Designing a minibinder against an archaeal PIN domain protein

The site on this PIN domain-containing protein, from a Euryarchaeota archaeon, poses a problem of mixed chemistry. Its helices present aromatic and aliphatic side chains beside carboxylates, a histidine and a glutamine, and covering such a surface buries greasy groups while stripping water from polar ones.

Target sequence: MPTKAVLDSNVFLFGFERPRSNSHRILEKLAAGELRGVVTDRIVREVIGYLRKYYGKDLAVQFRGYILSTCDLILEADLDVRSDLVFLVGEKDAGALAAARALGLARLVSTDRDFARAPERRTPREFLVELREKPAPSDE

Starting binder: MDEELREILRERRENGRDVEAAEKMVDRSLRRAESSGDGEDDEFLFYLLKFLRRLFRLIRRRYESFFEEED

Computed backbone of the complex, before any changes:
């Protein structure tokens, strides 16, 4: 079975907009079936809201199709987002961490420093190294 | 058990058709962008659409290989 991880909104946005990024490689692996992603409804809203704002509705809807084809969707309302998770990573990010823990996933991939206190957190670069891939020169 | 396997195969076939439809929508967006030619900063948008099309093609190949007919 492919490696499964929660993917934060910035992985999708960096990967879509930056062809030389580690996040770009992750998006390719998702499409190829080498990875399976997990996203929350908040993550989807953030990605789609951004794409709609800067590139228009059609591209945003099409990219949502890509996310839903490559990732499992977890609703934050279905999670027990405990106060200790909110304290650890902040209110905005606690849902994604809760999703990872509810599914027993070892990894949450994010460029956001707010996740740095969570032991599950990997930057895209760290994640690719763990998959035994040569990372891009990019900082993320 | 047989019913569960049949349902999984049905879902996979339906997902493959959905992905093919999504790829065609991106293709139409690309053709519109090529035809207009005068869109400002359209080169980056053109790149984004080409990348998204490639992602859908990779996804489609996974589903099609699952249902590929024998020769």
């Amino acid at each position: 079975m492919p490696t499964k991880a929660v993917l934060d909104s910035n992985v999708f946005l960096f990967g879509f907009e930056r062809p030389r990024s580690n996040s770009h490689r992750i998006l390719e692996k998702l499409a190829a079936g080498e990875l399976r992603g997990v996203v929350t409804d908040r993550i989807v809203r953030e990605v789609i809201g951004y794409l709609r704002k800067y590139y228009g509705k059609d591209l945003a809807v099409q990219f949502r199709g890509y996310i839903l084809s490559t990732c499992d969707l977890i609703l934050e309302a279905d999670l027990d987002v405990r106060s200790d998770l909110v304290f650890l990573v902040g209110e905005k990010d606690a849902g994604a961490l809760a999703a990872a823990r509810a599914l027993g996933l070892a990894r949450l991939v994010s460029t956001d420093r707010d996740f740095a206190r969570a032991p599950e957190r990997r930057t895209p670069r760290e994640f690719l190294v763990e998959l035994r891939e040569k990372p891009a020169p990019s900082d993320e | 058990m047989d019913e569960e396997l049949r349902e999984i195969l049905r879902e996979r076939r339906e997902n493959g058709r959905d992905v093919e439809a999504a790829e065609k929508m991106v293709d139409r967006s690309l053709r519109r962008a090529e035809s207009s030619g005068d869109g400002e900063d359209d080169e980056f948008l053109f790149y984004l659409l080409k990348f998204l099309r490639r992602l859908f093609r990779l996804i489609r190949r996974r589903y099609e290989s699952f249902f590929e007919e024998e020769d």

Nothing here is measured in a laboratory; structures and outcomes alike are computed predictions.

Target residues are labelled as such, and all others are the binder's. At the start, the binder's second helix lies along the site from Phe44 to Arg62, while its first helix reaches target Gln62 through Val26 and Ser29. Each candidate is made from, and compared with, the best design so far, called the reference.

1. If the binder is given phenylalanine in place of Leu48, isoleucine in place of Leu52 and tyrosine in place of Leu55, it is predicted to bind far worse. These leucines line the second helix, meeting target Phe16, Phe63 and Tyr66 respectively. The candidate has no reliable pose, so crowding by the new rings is only a guess.

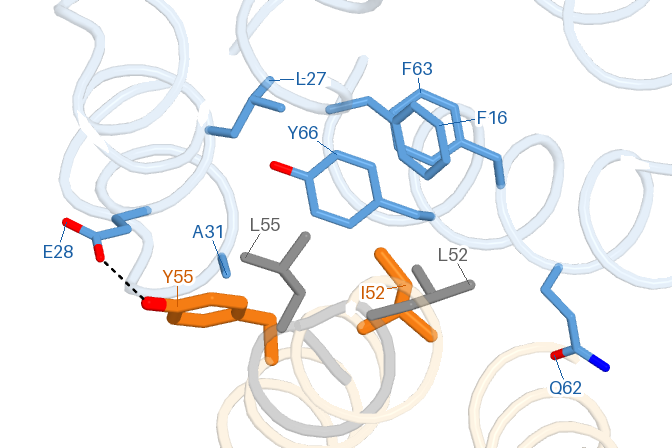
Tyrosine in place of Leu55 and isoleucine in place of Leu52, old side chains gray and new ones orange, with target Phe16, Phe63 and Tyr66 in blue. In every panel, a dashed line is a polar contact in that particular model; the text follows the consensus of the predictions, so the two can differ.

2. The candidate with glutamate in place of Phe51, methionine in place of Leu55 and asparagine in place of Leu58 is expected to bind much less strongly. Phe51 rests against target Phe16, His24 and Leu27, and Leu58 against target Ala31. No convincing complex forms, perhaps because a carboxylate and an amide are costly to bury there.

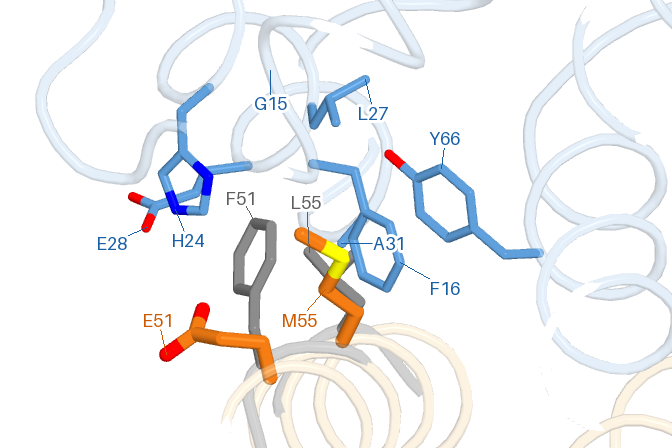
Methionine in place of Leu55 and glutamate in place of Phe51, with target Phe16, His24 and Glu28.

3. Alanine in place of Ser35, with arginine in place of both Tyr47 and Lys50, is predicted to render the binder far less potent than the reference. Only Tyr47 has a steady partner, target Pro19. Rings stack well on proline, but with the candidate's placement uncertain, the loss cannot be pinned on that contact.

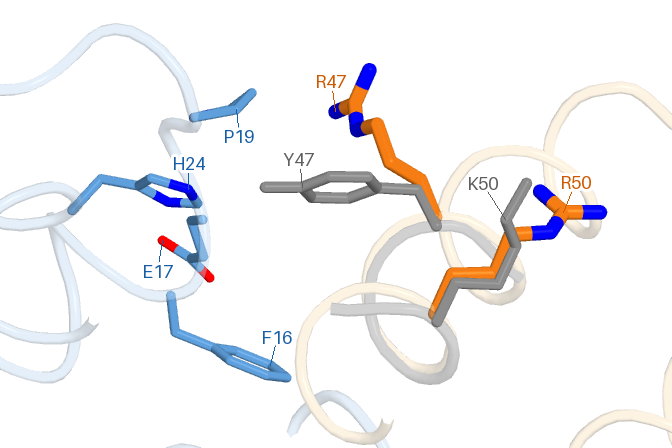
Arginine in place of both Tyr47 and Lys50, with target Glu17, Pro19 and His24.

4. Put glutamine in place of Arg32, glutamate in place of Tyr47 and methionine in place of Ile59, and the modelled binder ends up much weaker. Position 32 loses its glancing touch on target Asp58, and Glu47 leaves target Pro19. Met59 keeps target Ala31, Tyr66 and Thr70 but drops target Ser69. New packing by Leu45 and Leu49 apparently cannot compensate.

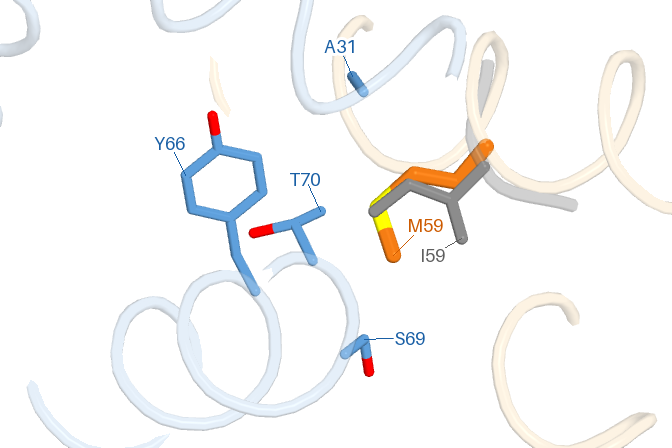
Methionine in place of Ile59, with target Ala31, Tyr66, Ser69 and Thr70.

5. With leucine in place of Phe44, glutamine in place of Leu45 and serine in place of Leu48, the target is expected to be bound far worse than by the reference. Phe44 and Leu48 share target Tyr55, while Leu45 grazes target Leu59. Smaller or more polar side chains plausibly undo this hydrophobic cluster, though no dependable pose shows it.

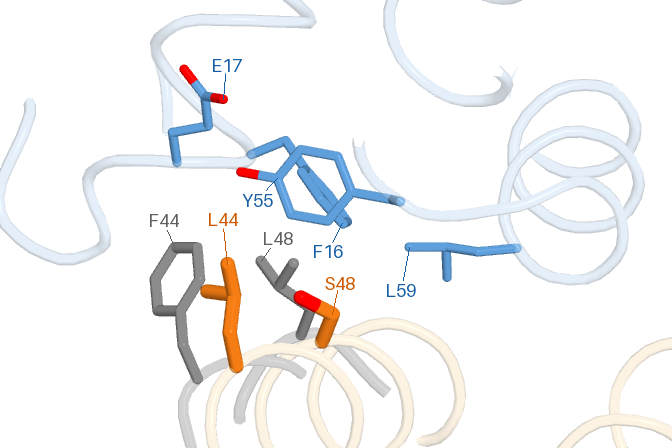
Serine in place of Leu48 and leucine in place of Phe44, with target Phe16, Glu17 and Tyr55.

6. Given aspartate in place of Ser29, methionine in place of Leu55 and glutamine in place of Arg62, the binder is predicted to bind far worse. Ser29 hydrogen-bonds to target Gln62, Leu55 meets target Glu28, Ala31 and Tyr66, and Arg62 covers target Ala32 and Gly33. The candidate finds no clear seat, and any of the changes could be responsible.

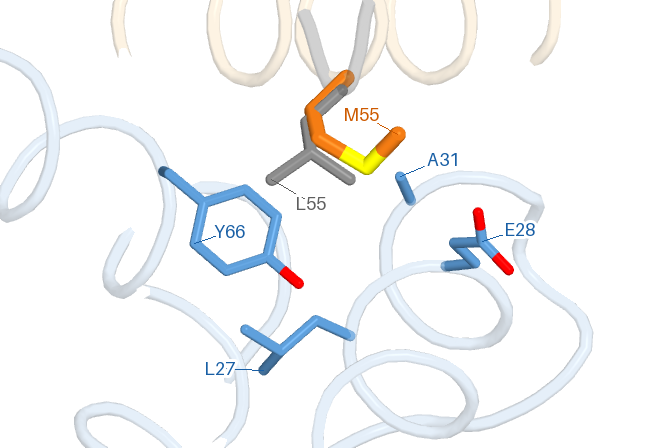
Methionine in place of Leu55, with target Leu27, Glu28, Ala31 and Tyr66.

7. The candidate with tryptophan in place of Tyr47, valine in place of Leu55 and methionine in place of Leu58 binds much less strongly in the prediction. Both leucines lean on target Ala31, and Tyr47 on target Pro19. Valine is shorter than leucine and less at home in a helix, which may matter, but the new contacts cannot be read with confidence.

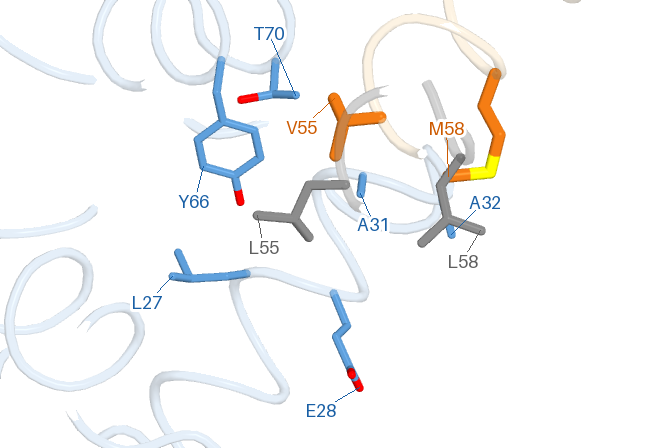
Valine in place of Leu55 and methionine in place of Leu58, with target Leu27, Ala31 and Tyr66.

8. Phenylalanine in place of each of Leu48, Leu49 and Leu58 is expected to make the binder far less potent. Leu48 fits against target Phe16 and Tyr55, Leu49 brushes target Leu59, and Leu58 meets target Ala31. The pose becomes uncertain although every replacement is hydrophobic, suggesting that shape counts as well.

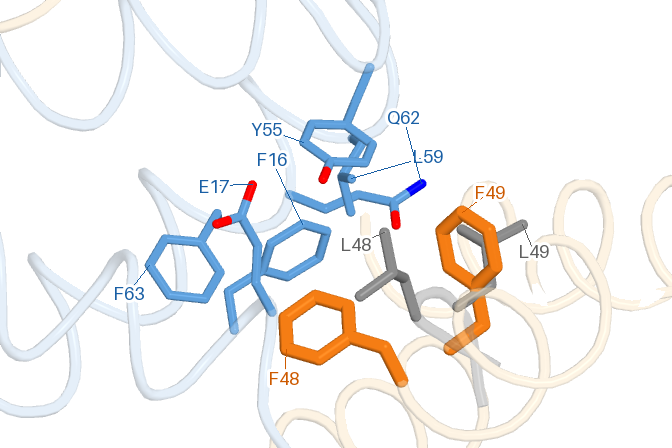
Phenylalanine in place of both Leu48 and Leu49, with target Phe16, Tyr55 and Leu59.

9. Put alanine in place of Val26, valine in place of Ile59 and phenylalanine in place of Arg62, and predicted binding ends up much weaker. Ala26 scarcely reaches target Gln62. Val59 holds target Ala31 but loses target Tyr66, Ser69 and Thr70, while Phe62 preserves the arginine's packing. The shortened side chains seem the likelier cause, despite a new hydrogen bond from Tyr63 to the backbone of target Ser69.

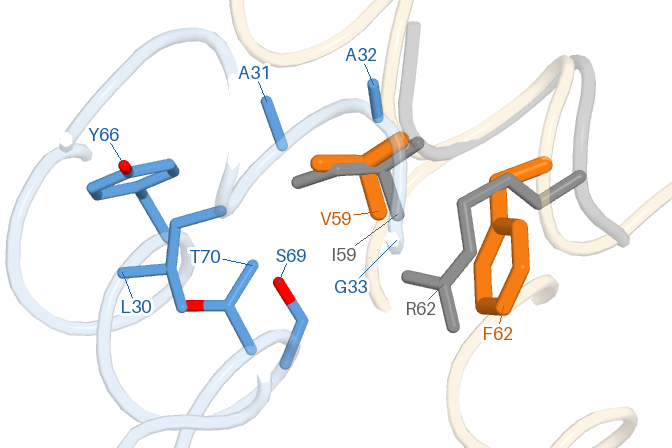
Valine in place of Ile59 and phenylalanine in place of Arg62, with target Ala31, Gly33 and Tyr66.

10. With tyrosine in place of both Leu49 and Arg62, and isoleucine in place of Leu52, the target is predicted to be bound about as well as by the reference. Tyr49 and Ser29 gain hydrogen bonds to target Asp58, Ile52 keeps the leucine's partners and adds target Leu59, and Tyr62 still covers target Ala32 and Gly33. Leu55, however, leaves target Glu28. The extra contacts bring no net gain, and the starting design remains the reference.

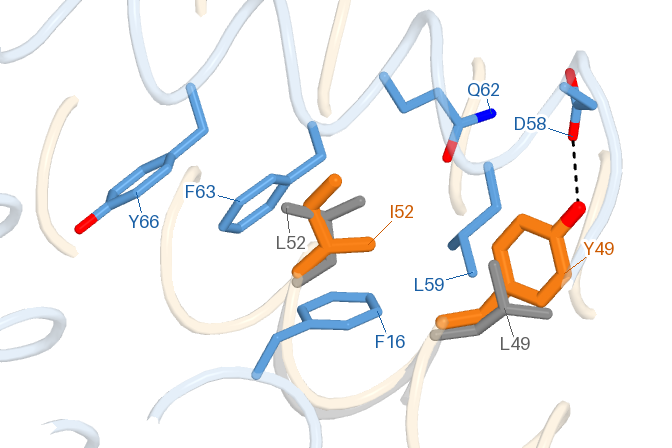
Isoleucine in place of Leu52 and tyrosine in place of Leu49, with target Asp58, Leu59 and Phe63.

11. If the binder receives alanine in place of Leu48, valine in place of Arg62 and phenylalanine in place of Tyr63, it is expected to bind far worse. No trustworthy pose emerges. Tyr63 only skims target Ser69, and position 62 has accepted another side chain, so suspicion falls on the gap alanine would leave beside target Phe16 and Tyr55.

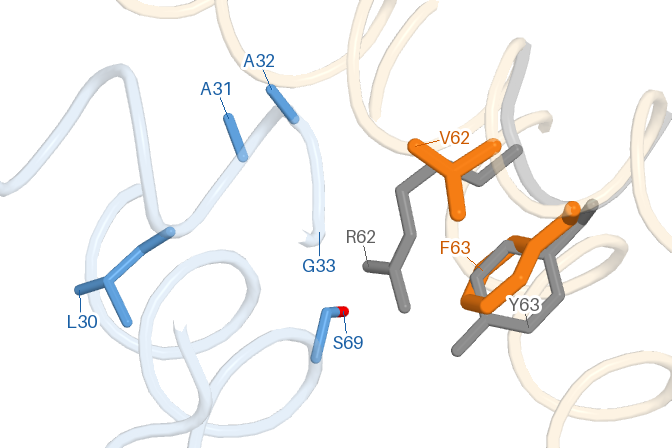
Valine in place of Arg62 and phenylalanine in place of Tyr63, with target Ala32, Gly33 and Ser69.

12. The candidate with phenylalanine in place of Tyr47, isoleucine in place of Leu48 and tyrosine in place of Phe56 is computed to bind much less strongly. Conservative as these changes look, its placement is unresolved. Altered branching might disturb the fit against target Phe16, or an added hydroxyl might lack room where Phe56 lies over target Gly65 and Tyr66.

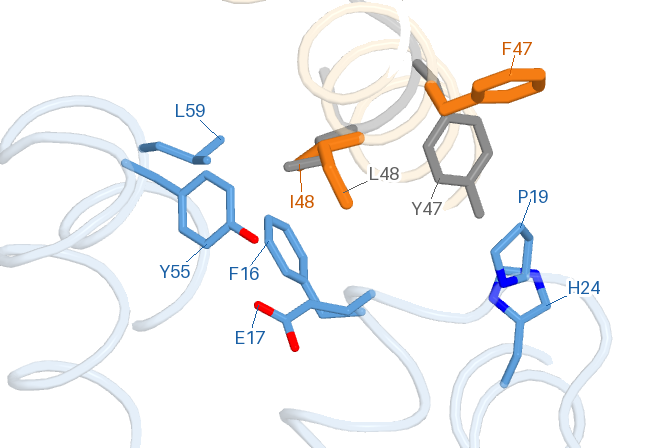
Isoleucine in place of Leu48 and phenylalanine in place of Tyr47, with target Phe16, Pro19 and Tyr55.

13. Proline in place of Glu3, serine in place of Met25 and arginine in place of Phe51 are predicted to render the binder more potent. Where methionine only grazes target Gln62, Ser25 hydrogen-bonds to it through both backbone and side chain. Arg51 keeps the packing against target Phe16 and His24, takes over target Pro19 from Tyr47, and hydrogen-bonds to the backbone of target Phe16. Leu52 also gains target Phe16, and Leu55 shifts from target Ala31 to target Leu27. Pro3 makes no steady contact. Better-satisfied polar groups may explain the gain, but no change is isolated. All three are carried forward in the new reference.

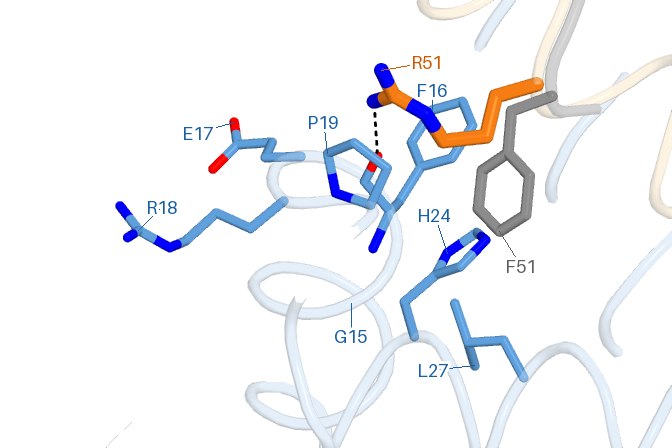
Arginine in place of Phe51, with target Phe16, Pro19, His24 and Leu27.

14. Put tryptophan in place of Phe44, leucine in place of Phe56 and tyrosine in place of Leu58, and the modelled binder ends up weaker. Trp44 adds a hydrogen bond to target Tyr55 and Tyr58 extends to target Ala32, but Leu56 loses target Gly65 and Leu55 loses target Leu27. Glycine leaves a flat patch on a helix, which a ring probably covers better than leucine does.

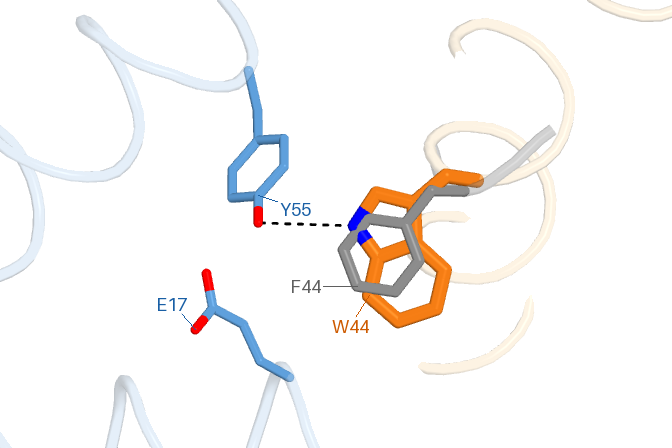
Tryptophan in place of Phe44, with target Glu17 and Tyr55.

15. With methionine in place of Leu48, serine in place of Arg51 and glutamine in place of Phe56, the target is expected to be bound worse than by the reference. Met48 keeps the leucine's partners and adds target Glu17. Ser51, though, forfeits the hydrogen bond to target Phe16 and most of its packing, and Gln56 lets go altogether. These losses seem to outweigh the contacts that Arg54 and Leu55 gain with target His24.

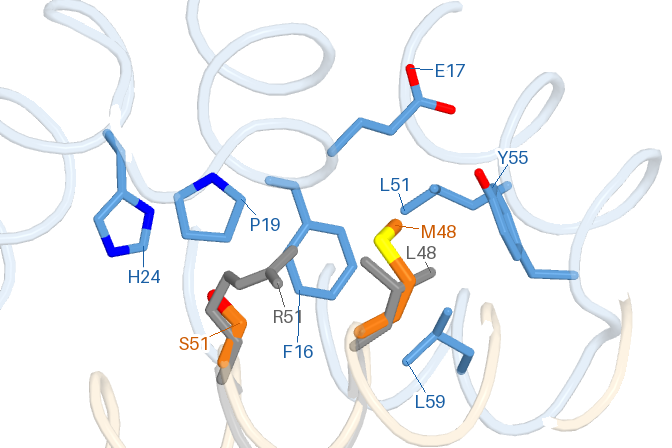
Methionine in place of Leu48 and serine in place of Arg51, with target Phe16, His24 and Tyr55.

16. Given glutamine in place of Arg51, phenylalanine in place of Leu52 and aspartate in place of Leu55, the binder is predicted to bind far worse. Leu55 lies against target Leu27, Glu28 and Tyr66, so aspartate would bury a charge beside a like one. Phe52 might also crowd target Phe16 and Phe63. Without a reliable pose, both remain inferences.

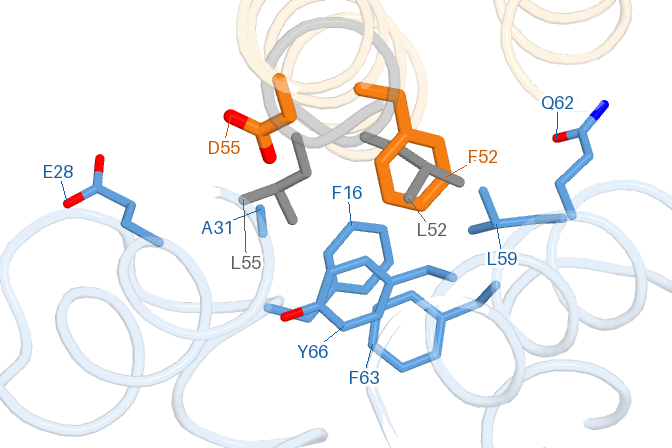
Phenylalanine in place of Leu52 and aspartate in place of Leu55, laid onto the reference's pose, with target Glu28, Phe63 and Tyr66.

17. The candidate with tyrosine in place of Gly16, leucine in place of Ala22 and alanine in place of Glu68 is expected to bind more strongly. From the first helix, Leu22 reaches target Gly65, which alanine does not, joining Phe56 over that patch. Tyr16 and Ala68 have no steady partners but might stabilize their helices, so the credit may be shared. This candidate becomes the reference.

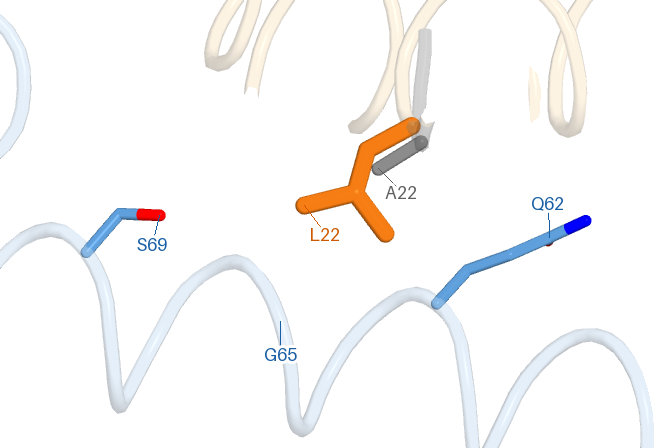
Leucine in place of Ala22, with target Gln62, Gly65 and Ser69.

18. Leucine in place of Phe46, arginine in place of Tyr47 and phenylalanine in place of Arg51 are predicted to leave the binder about equally potent. Positions 46 and 47 make no steady contact before or after. Phe51 trades the hydrogen bond and target Pro19 for target Leu27 and Glu28, while Leu48 and Leu52 shed some packing. Neither Arg51 nor Tyr47 therefore seems essential in this background. The reference stays.

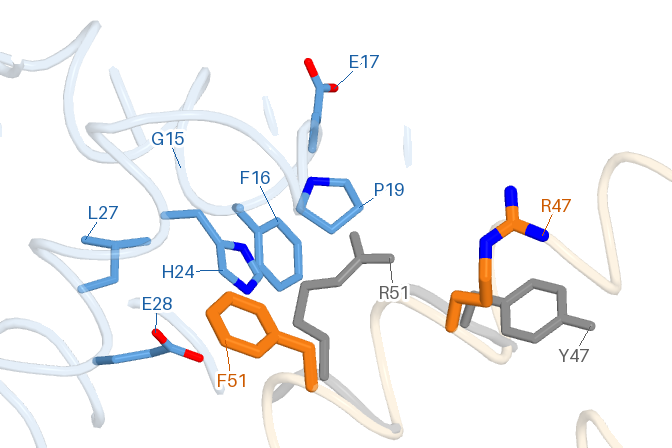
Phenylalanine in place of Arg51 and arginine in place of Tyr47, with target Phe16, Pro19 and His24.

19. With lysine in place of Glu20, alanine in place of Glu69 and valine in place of Glu70, the target is predicted to be bound better than by the reference. Position 20 lies in the first helix and the others at the end of the second, and none steadily touches the target before or after. The contacts do not explain the gain, though reduced negative charge could contribute. These changes are kept.

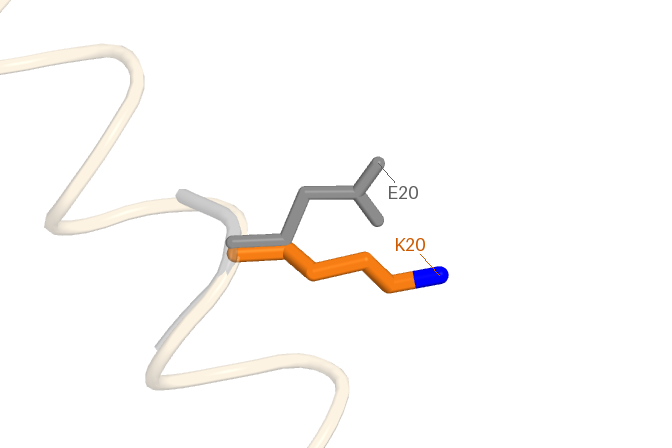
Lysine in place of Glu20, with no target residue near enough to draw.

Candidate 19 is the best design overall. It combines the changes of candidates 13, 17 and 19, has a confidently modelled interface, and is predicted to bind far better than the start.

Final binder: MDPELREILRERRENYRDVKALEKSVDRSLRRAESSGDGEDDEFLFYLLKRLRRLFRLIRRRYESFFAAVD

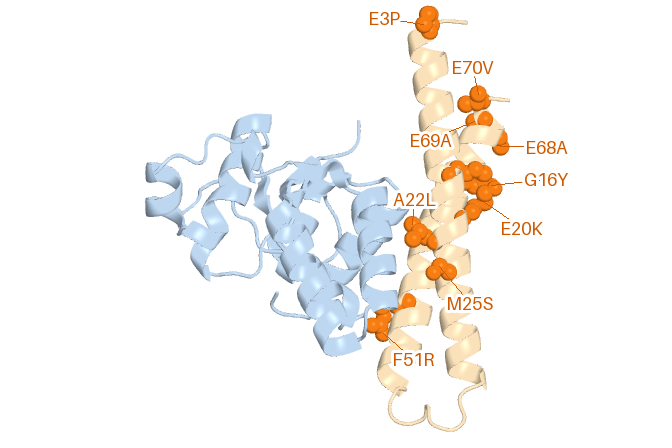
The whole final complex, with the target pale blue, the binder pale orange and the side chains that differ from the start as orange spheres.

Because the changes come in groups, what the predictions favor at any one position is an inference. The clearest preference is for a closely fitted hydrophobic stripe on the second helix: Leu48 against target Phe16 and Tyr55, leucine or isoleucine at 52 against target Phe63, Leu55 against target Leu27 and Tyr66, Phe56 over target Gly65, and Ile59 reaching target Ala31, Tyr66 and Thr70. Phe44 and Leu58 extend it. Position 51 suits a large side chain, arginine or phenylalanine, that covers target Phe16 and His24, and position 62 accepts arginine or tyrosine.

Around that stripe, the favored design places Leu22 on target Gly65, surrounds target Gln62 with Val26 and hydrogen-bonding serines at 25 and 29, and forms salt bridges from Arg32 to target Asp58 and from Arg54 to target Glu28. It also carries fewer glutamates away from the interface. The predictions argue against shortening the stripe's side chains or making them polar, against rings at 48 or 55, and against assuming that even a conservative change at those two leucines is safe.